# A nanobody against the ribosomal silencing factor RsfS

The starting design is a 121-residue nanobody that lies across the strands and adjoining helices of its target, RsfS from Verrucomicrobiota. All structures and binding effects here are model predictions, not experimental findings.

Target sequence: MKKPSGLALAKLCREISLDKKALNPVIIDLRNIASMTDYFVIVSAQSEPQLKAIANALEKTLKDDHGVRPIATDGFPASQWIVVDYGDVLVHIFHETKRKMYALEELWGDAPVIA

Starting nanobody: QVQLVESGGGLVQAGGSLRLSCAASGFTASLYFMWWYRQAPGKEREWVAAIMNLRGRTWYADSVKGRFTISRDNAKNTVYLQMNSLKPEDTAVYYCNVLFSDDRGNLYQYWGQGTQVTVSA

Here is the predicted structure of the unmutated complex.
Amino acid sequence: MKKPSGLALAKLCREISLDKKALNPVIIDLRNIASMTDYFVIVSAQSEPQLKAIANALEKTLKDDHGVRPIATDGFPASQWIVVDYGDVLVHIFHETKRKMYALEELWGDAPVIA
Amino acid sequence: QVQLVESGGGLVQAGGSLRLSCAASGFTASLYFMWWYRQAPGKEREWVAAIMNLRGRTWYADSVKGRFTISRDNAKNTVYLQMNSLKPEDTAVYYCNVLFSDDRGNLYQYWGQGTQVTVSA
Repeated sequence: MKKPSGLALAKLCREISLDKKALNPVIIDLRNIASMTDYFVIVSAQSEPQLKAIANALEKTLKDDHGVRPIATDGFPASQWIVVDYGDVLVHIFHETKRKMYALEELWGDAPVIA
Repeated sequence: QVQLVESGGGLVQAGGSLRLSCAASGFTASLYFMWWYRQAPGKEREWVAAIMNLRGRTWYADSVKGRFTISRDNAKNTVYLQMNSLKPEDTAVYYCNVLFSDDRGNLYQYWGQGTQVTVSA
């Protein structure tokens, strides 16, 4: 079975995040605006432990069930912003009180948002 | 207080080069995402290039790919935009922007003041 990429990977990241009770997920389609990253997935968490749980669930589930590993992660150990980089999908996990979703969405102008 | 100061703009003939700098002060970041926008008079703001301190990952708009290079000097807390093979269409005010977390986990976004780049035919 082909490893998920692009929109399929972005949607899978959203689903795994929702299984860990992430809030307000959005997918930003960067294909028509950025040349390197096809999608941002932006989700919120209510606490630092939940932030870490979402990141861990992404990494474990994608590795174990789909054979997909991140290129990089950052935002550990105490950040309220964690980034998991899958190449064509970049997952941003923000603490809900610190979320800068409006700034990231503004950054990319008219990029389509997939709820 | 966090401050972003752009410099390096100016007037240059087509085919020339400029190097823009975005010097950041007032923060210590474990994670940041910094990028350049530009805006020409009467046009929408357009992103140009971005860099993340996570493994030095970079992104470029198609209009500048192969001509512009973004880089960073972490010792100076400065991000650069090397602009080669400049065209009149690159004429704009160039802004830097940063999204960063401080050492206590607080998250911020800041804009610089802008620097003018003018490319004559």

Numbering is sequential along each chain, rather than following an antibody scheme. The binder's CDR1 and CDR3 meet at target Trp81, CDR2 reaches target Thr37 and Asp85, and framework side chains rest against target Leu107 and Trp108. Each mutant is compared with the parent sequence, the best design up to that point. Edits always refer to the binder.

## The loops around target Trp81 and Asp85

What happens with L31V in CDR1 and N106Y in CDR3?

Result: The modelled interface deteriorates sharply, and the mutant cannot be placed reliably. In the parent, binder Leu31 lies against target Asp74 and Trp81, while binder Asn106 has no consistent partner. Valine shortens the reach and tyrosine adds bulk; either could be responsible.

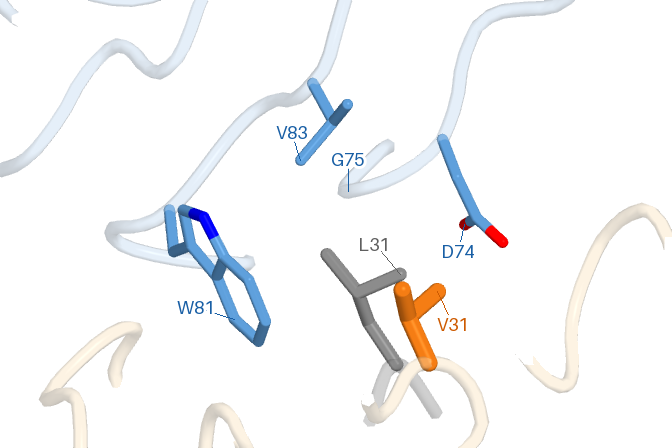
L31V overlaid on the parent's pose near target Asp74 and Trp81, with the old side chain gray, the new one orange and target residues blue. Here and below, any dashes link polar atoms that lie close in one sampled model; some don't hold up in repeat predictions, and the text doesn't count them.

How does S101T in CDR3 fare?

Result: It is predicted to improve binding and is kept. Binder Ser101 only grazes target Ser79 and Trp81, whereas threonine settles against Trp81, probably through its extra methyl group. The gain comes despite binder Tyr37 losing a hydrogen bond to the target backbone.

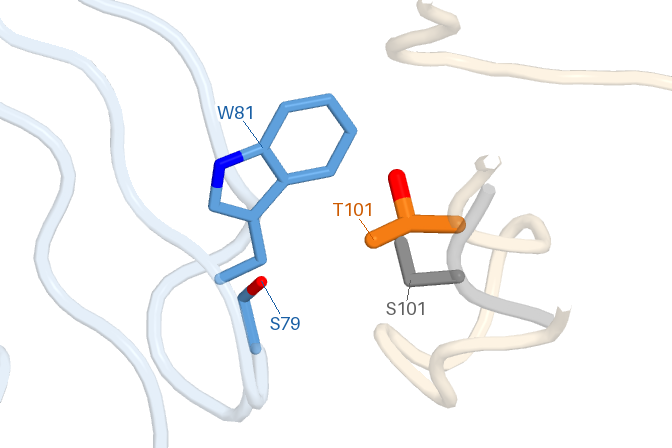
S101T beside target Ser79 and Trp81.

What about R57T in CDR2 with L107G in CDR3?

Result: This is a far poorer predicted binder, with no dependable pose. Binder Arg57 had supplied a salt bridge to target Asp85 and nearby hydrogen bonds, and binder Leu107 had nestled among target Trp81, Phe94 and Tyr102. Both replacements are much smaller, and their effects cannot be separated.

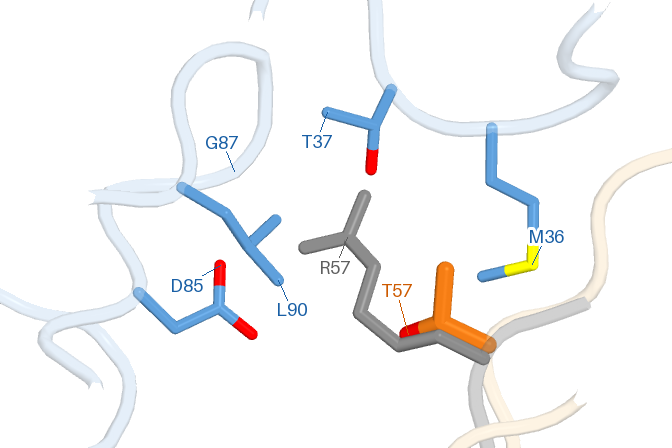
R57T overlaid on the parent's pose near target Thr37 and Asp85.

Does S30A in CDR1 make a difference?

Result: Predicted binding is essentially unchanged, and the parent stays. Serine and alanine both just brush target Asp74, suggesting that the hydroxyl contributes little at this stage.

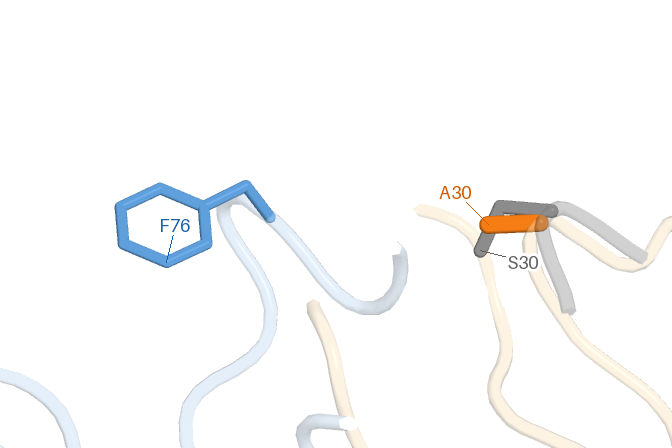
S30A near target Phe76.

What comes of combining L31N, R57I, G105L and Q109L across the three CDRs?

Result: The modelled interface improves, and all four edits carry forward. Binder Ile57 trades arginine's salt bridge and hydrogen bonds for nonpolar contact with target Thr37 and Leu90. Binder Asn31 stays by target Asp74 but leaves Trp81. In CDR3, Leu105 meets target Ala78 in place of glycine's backbone bond to Gln80, and Leu109 takes over glutamine's contact with target Tyr102. No single edit can be credited.

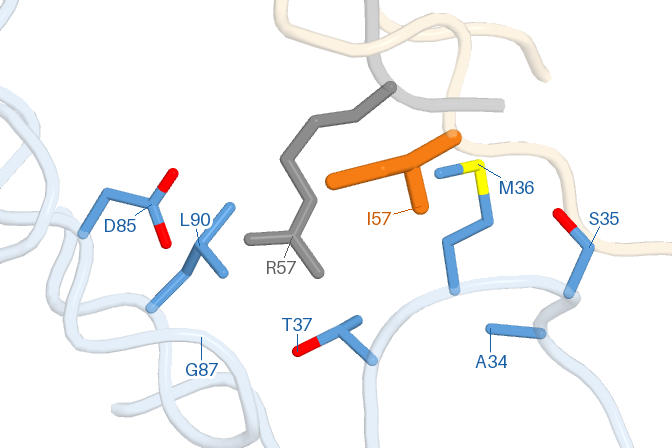
R57I near target Thr37, Asp85 and Leu90.

## The aromatic patch and its neighbours

How does CDR3 respond to L99F, L105K, L107V and L109V?

Result: Together they are predicted to impair binding severely. Binder Val107 touches target Tyr102 but loses leucine's backbone hydrogen bonds and its contacts with target Trp81 and Phe94, a plausible cause. Binder Phe99 adds contact with target Trp81, Lys105 only skims target Ala78, and Val109 stays against target Tyr102.

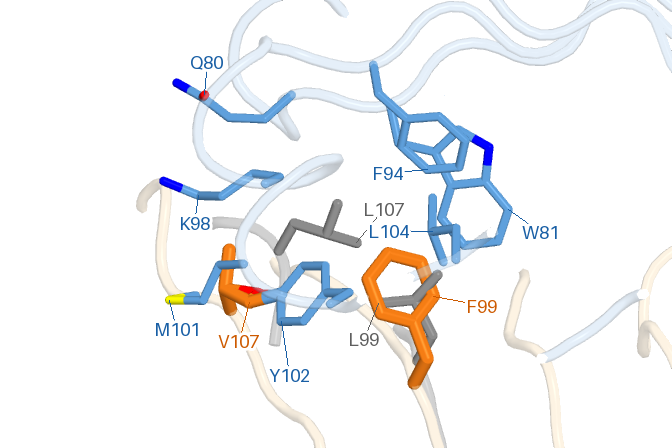
L107V and L99F among target Trp81, Phe94 and Tyr102.

What follows from F33M in CDR1 and L105G in CDR3?

Result: The mutant is a better predicted binder and becomes the parent. Flexible Met33 keeps phenylalanine's contacts with target Trp81 and Trp108, exchanging target His92 for target Leu107. The restored binder Gly105 regains its backbone hydrogen bond to target Gln80, perhaps because glycine lets the loop bend more freely. Either edit may drive the gain.

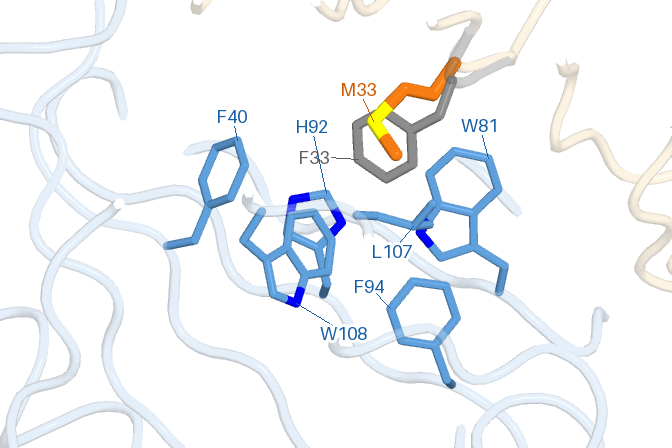
F33M among target Trp81, His92, Leu107 and Trp108.

What is the effect of R55W in CDR2 with L109I in CDR3?

Result: Predicted binding is greatly impaired, and no reliable pose emerges. In this parent, binder Arg55 makes the salt bridge to target Asp85 and bonds to the backbone of target Met36 and Gly87, as binder Arg57 once did. Tryptophan cannot supply that charge, though isoleucine's different branching beside target Tyr102 may also matter.

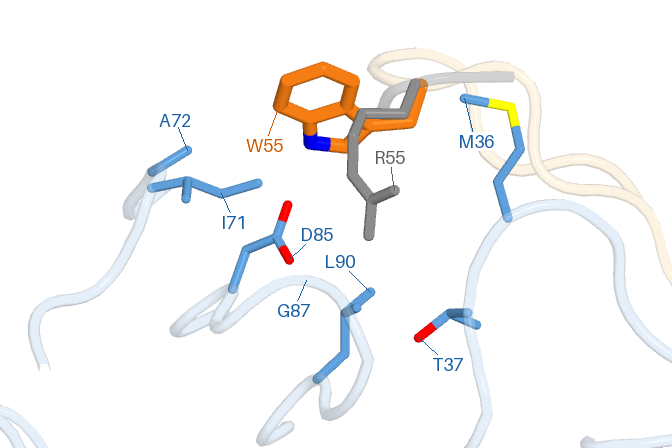
R55W overlaid on the parent's pose near target Met36, Asp85 and Gly87.

And L99F paired with L109S in CDR3?

Result: The modelled interface deteriorates greatly, leaving the placement uncertain. Binder Leu99 had fitted against target Trp81, Phe94 and Leu104, and binder Leu109 against target Tyr102. A ring may crowd the first site, while serine offers the second little nonpolar surface.

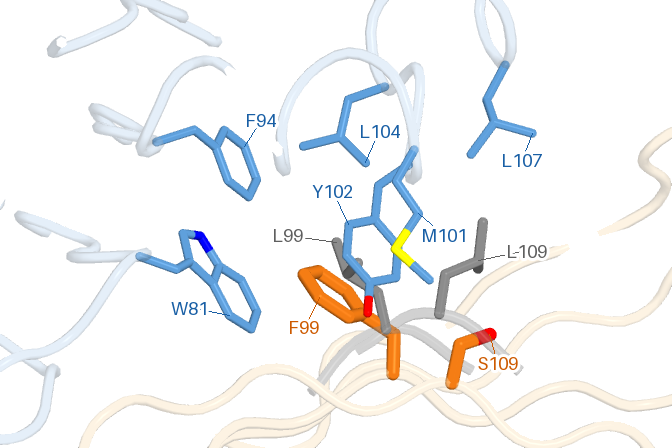
L99F and L109S near target Trp81, Phe94 and Tyr102.

## CDR1 and CDR2 along the target's strands

What do M33I and I57R do together?

Result: They give a much poorer predicted binder that finds no settled pose. Binder Met33 had touched target Trp81, Leu107 and Trp108, and binder Ile57 target Thr37 and Leu90. Arginine served at 57 earlier, but might now compete with binder Arg55 for target Asp85; the pairing leaves this untested.

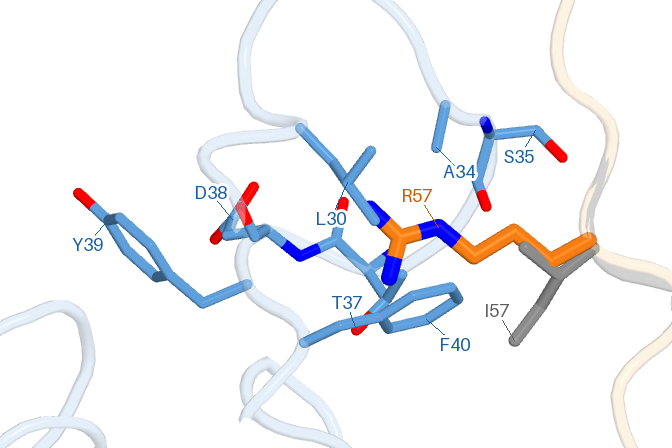
I57R overlaid on the parent's pose near target Thr37 and Asp38.

How do Y32S, L54A, R55F and I57L fare as a set?

Result: Predicted binding suffers heavily, and the pose is unresolved. The edits remove binder Tyr32's light touch on target Trp81, shorten binder Leu54 beside target Asp85 and reshape binder Ile57 beside target Leu90. Binder Arg55 again loses its charge, a likely but unisolated contributor.

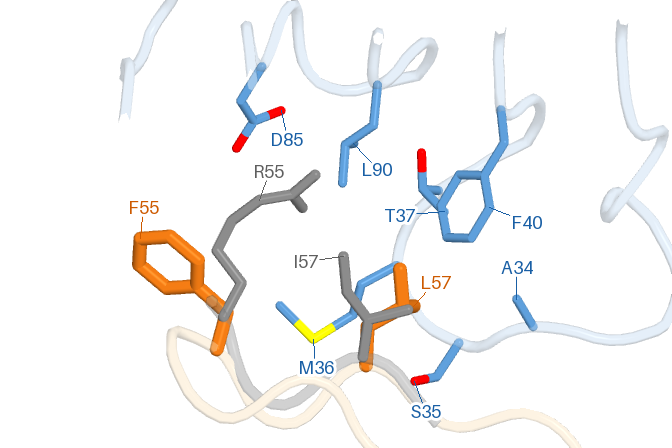
R55F and I57L overlaid on the parent's pose near target Thr37, Asp85 and Leu90.

What if N31L in CDR1 accompanies L109S in CDR3?

Result: The modelled interface deteriorates markedly. Binder Asn31 touches target Asp74 and Trp81 in this parent, but leucine now holds neither, although it did in the starting design. Binder Ser109 still meets target Tyr102, while binder Gly105 loses its bond to target Gln80. The blame cannot be assigned to one edit.

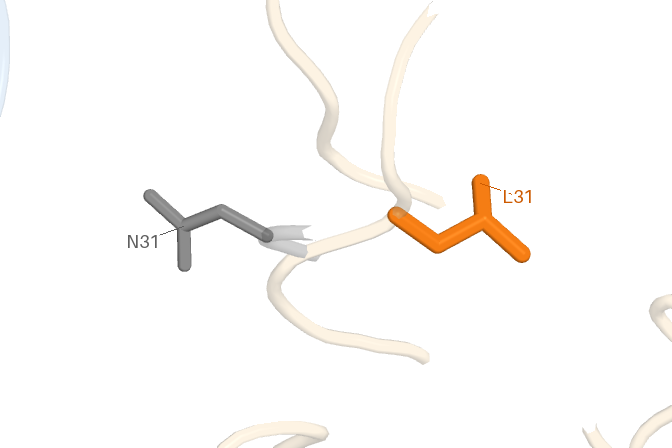
N31L, with the parent binder laid onto the mutant's pose and no target residue close enough to draw.

## CDR3 beside target Gln80 and Tyr102

What does N106R do alone?

Result: It is predicted to impair binding drastically, with no trustworthy pose. Binder Asn106 only brushes target Glu48 and Gln80, so its contacts do not explain the loss. Arginine might be expected to suit the nearby glutamate, but its length may disturb the loop.

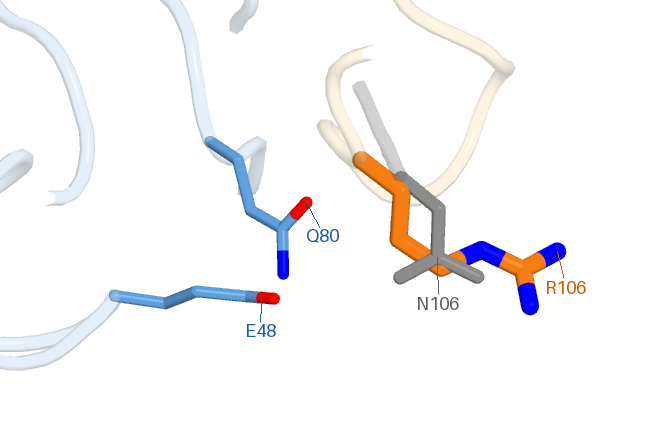
N106R overlaid on the parent's pose near target Glu48 and Gln80.

What about L107Q?

Result: This mutant is a far poorer predicted binder and cannot be positioned with confidence. Binder Leu107 sits against target Trp81, Phe94 and Lys98, with its backbone bonded to target Gln80, Lys98 and Tyr102. Glutamine is similar in size but polar, so this site appears to need a hydrophobic side chain.

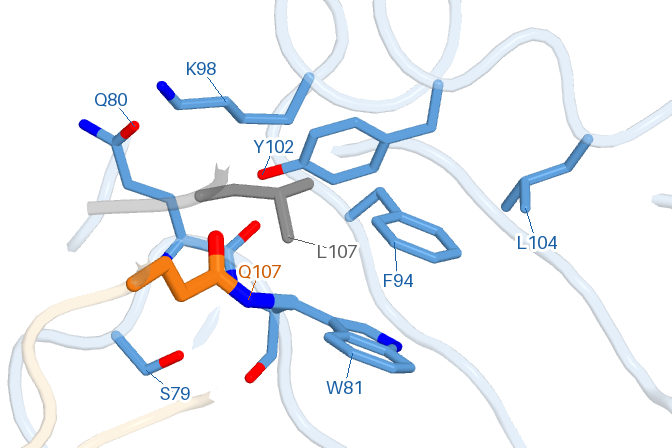
L107Q among target Trp81, Phe94, Lys98 and Tyr102.

How do Y108G and L109D affect this loop?

Result: The modelled interface deteriorates steeply. Binder Tyr108 had grazed target Tyr102 and binder Leu109 had leaned on it; neither replacement keeps a stable contact. Binder Leu107 also loses its backbone bond to that tyrosine, suggesting that added flexibility, charge or both loosen the loop.

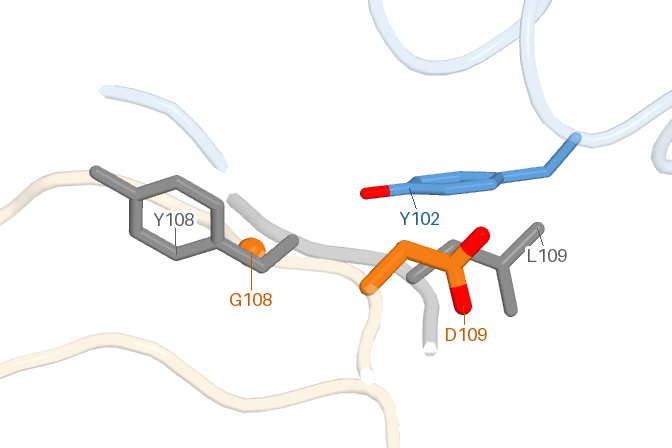
L109D and Y108G beside target Tyr102.

What does L99F do by itself?

Result: It is predicted to impair binding severely, and no firm pose is found. The space binder Leu99 occupies between target Trp81, Phe94 and Leu104 seems to suit a rigid ring poorly, even though phenylalanine made contacts there in an earlier mutant. This edit could account for much of the loss in both combinations containing it.

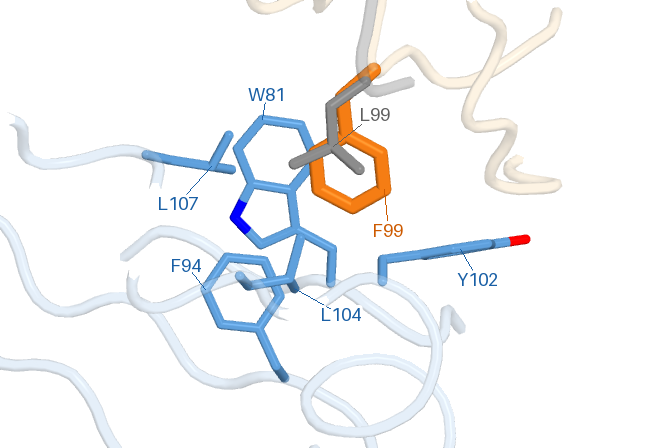
L99F overlaid on the parent's pose near target Trp81, Phe94 and Leu104.

What happens when M33I is paired with Y108L?

Result: The modelled interface improves, and both edits are kept. Binder Ile33 retains only methionine's contact with target Trp81, and binder Leu108 grazes target Tyr102 as tyrosine did. The gain may come from hydrogen bonds appearing elsewhere: binder Ser30 to target Asp74, binder Tyr37 to target Glu106, and binder Trp59 to the backbone of target Leu107. Isoleucine is evidently tolerated at 33, casting more suspicion on I57R in the earlier pair.

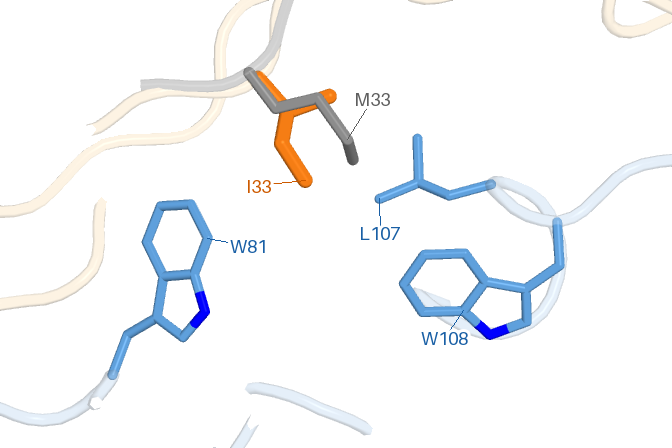
M33I near target Trp81, Leu107 and Trp108.

## What RsfS wants from a binder

That last mutant is the best overall, a far better predicted binder than the start, with a confidently modelled interface. It carries L31N, F33I, R57I, S101T, Y108L and Q109L.

Final nanobody: QVQLVESGGGLVQAGGSLRLSCAASGFTASNYIMWWYRQAPGKEREWVAAIMNLRGITWYADSVKGRFTISRDNAKNTVYLQMNSLKPEDTAVYYCNVLFTDDRGNLLLYWGQGTQVTVSA

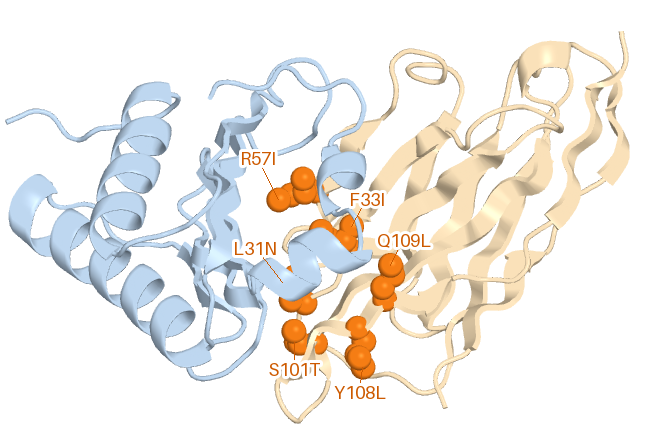
The final complex, with the target pale blue, the binder pale orange and side chains that differ from the start as orange spheres.

The predictions favor aliphatic side chains against the target's aromatic patch of Trp81, Phe94 and Tyr102. Single edits support leucine at binder positions 99 and 107 and threonine at 101. With less direct evidence, they favor binder Leu109 against target Tyr102, Ile33 against target Trp81, and Gly105 for its backbone bond to target Gln80.

In CDR2, the favored arrangement is Arg55 paired with target Asp85, beside a nonpolar Ile57 against target Thr37 and Leu90. The framework also takes part, with binder Tyr37 and Arg45 engaging target Glu106, though neither was varied.

The predictions argue against phenylalanine at binder position 99, glutamine at 107 and arginine at 106. From combined edits only, they also discourage shrinking binder Leu107, replacing Arg55 with an aromatic residue, and putting serine or aspartate at 109.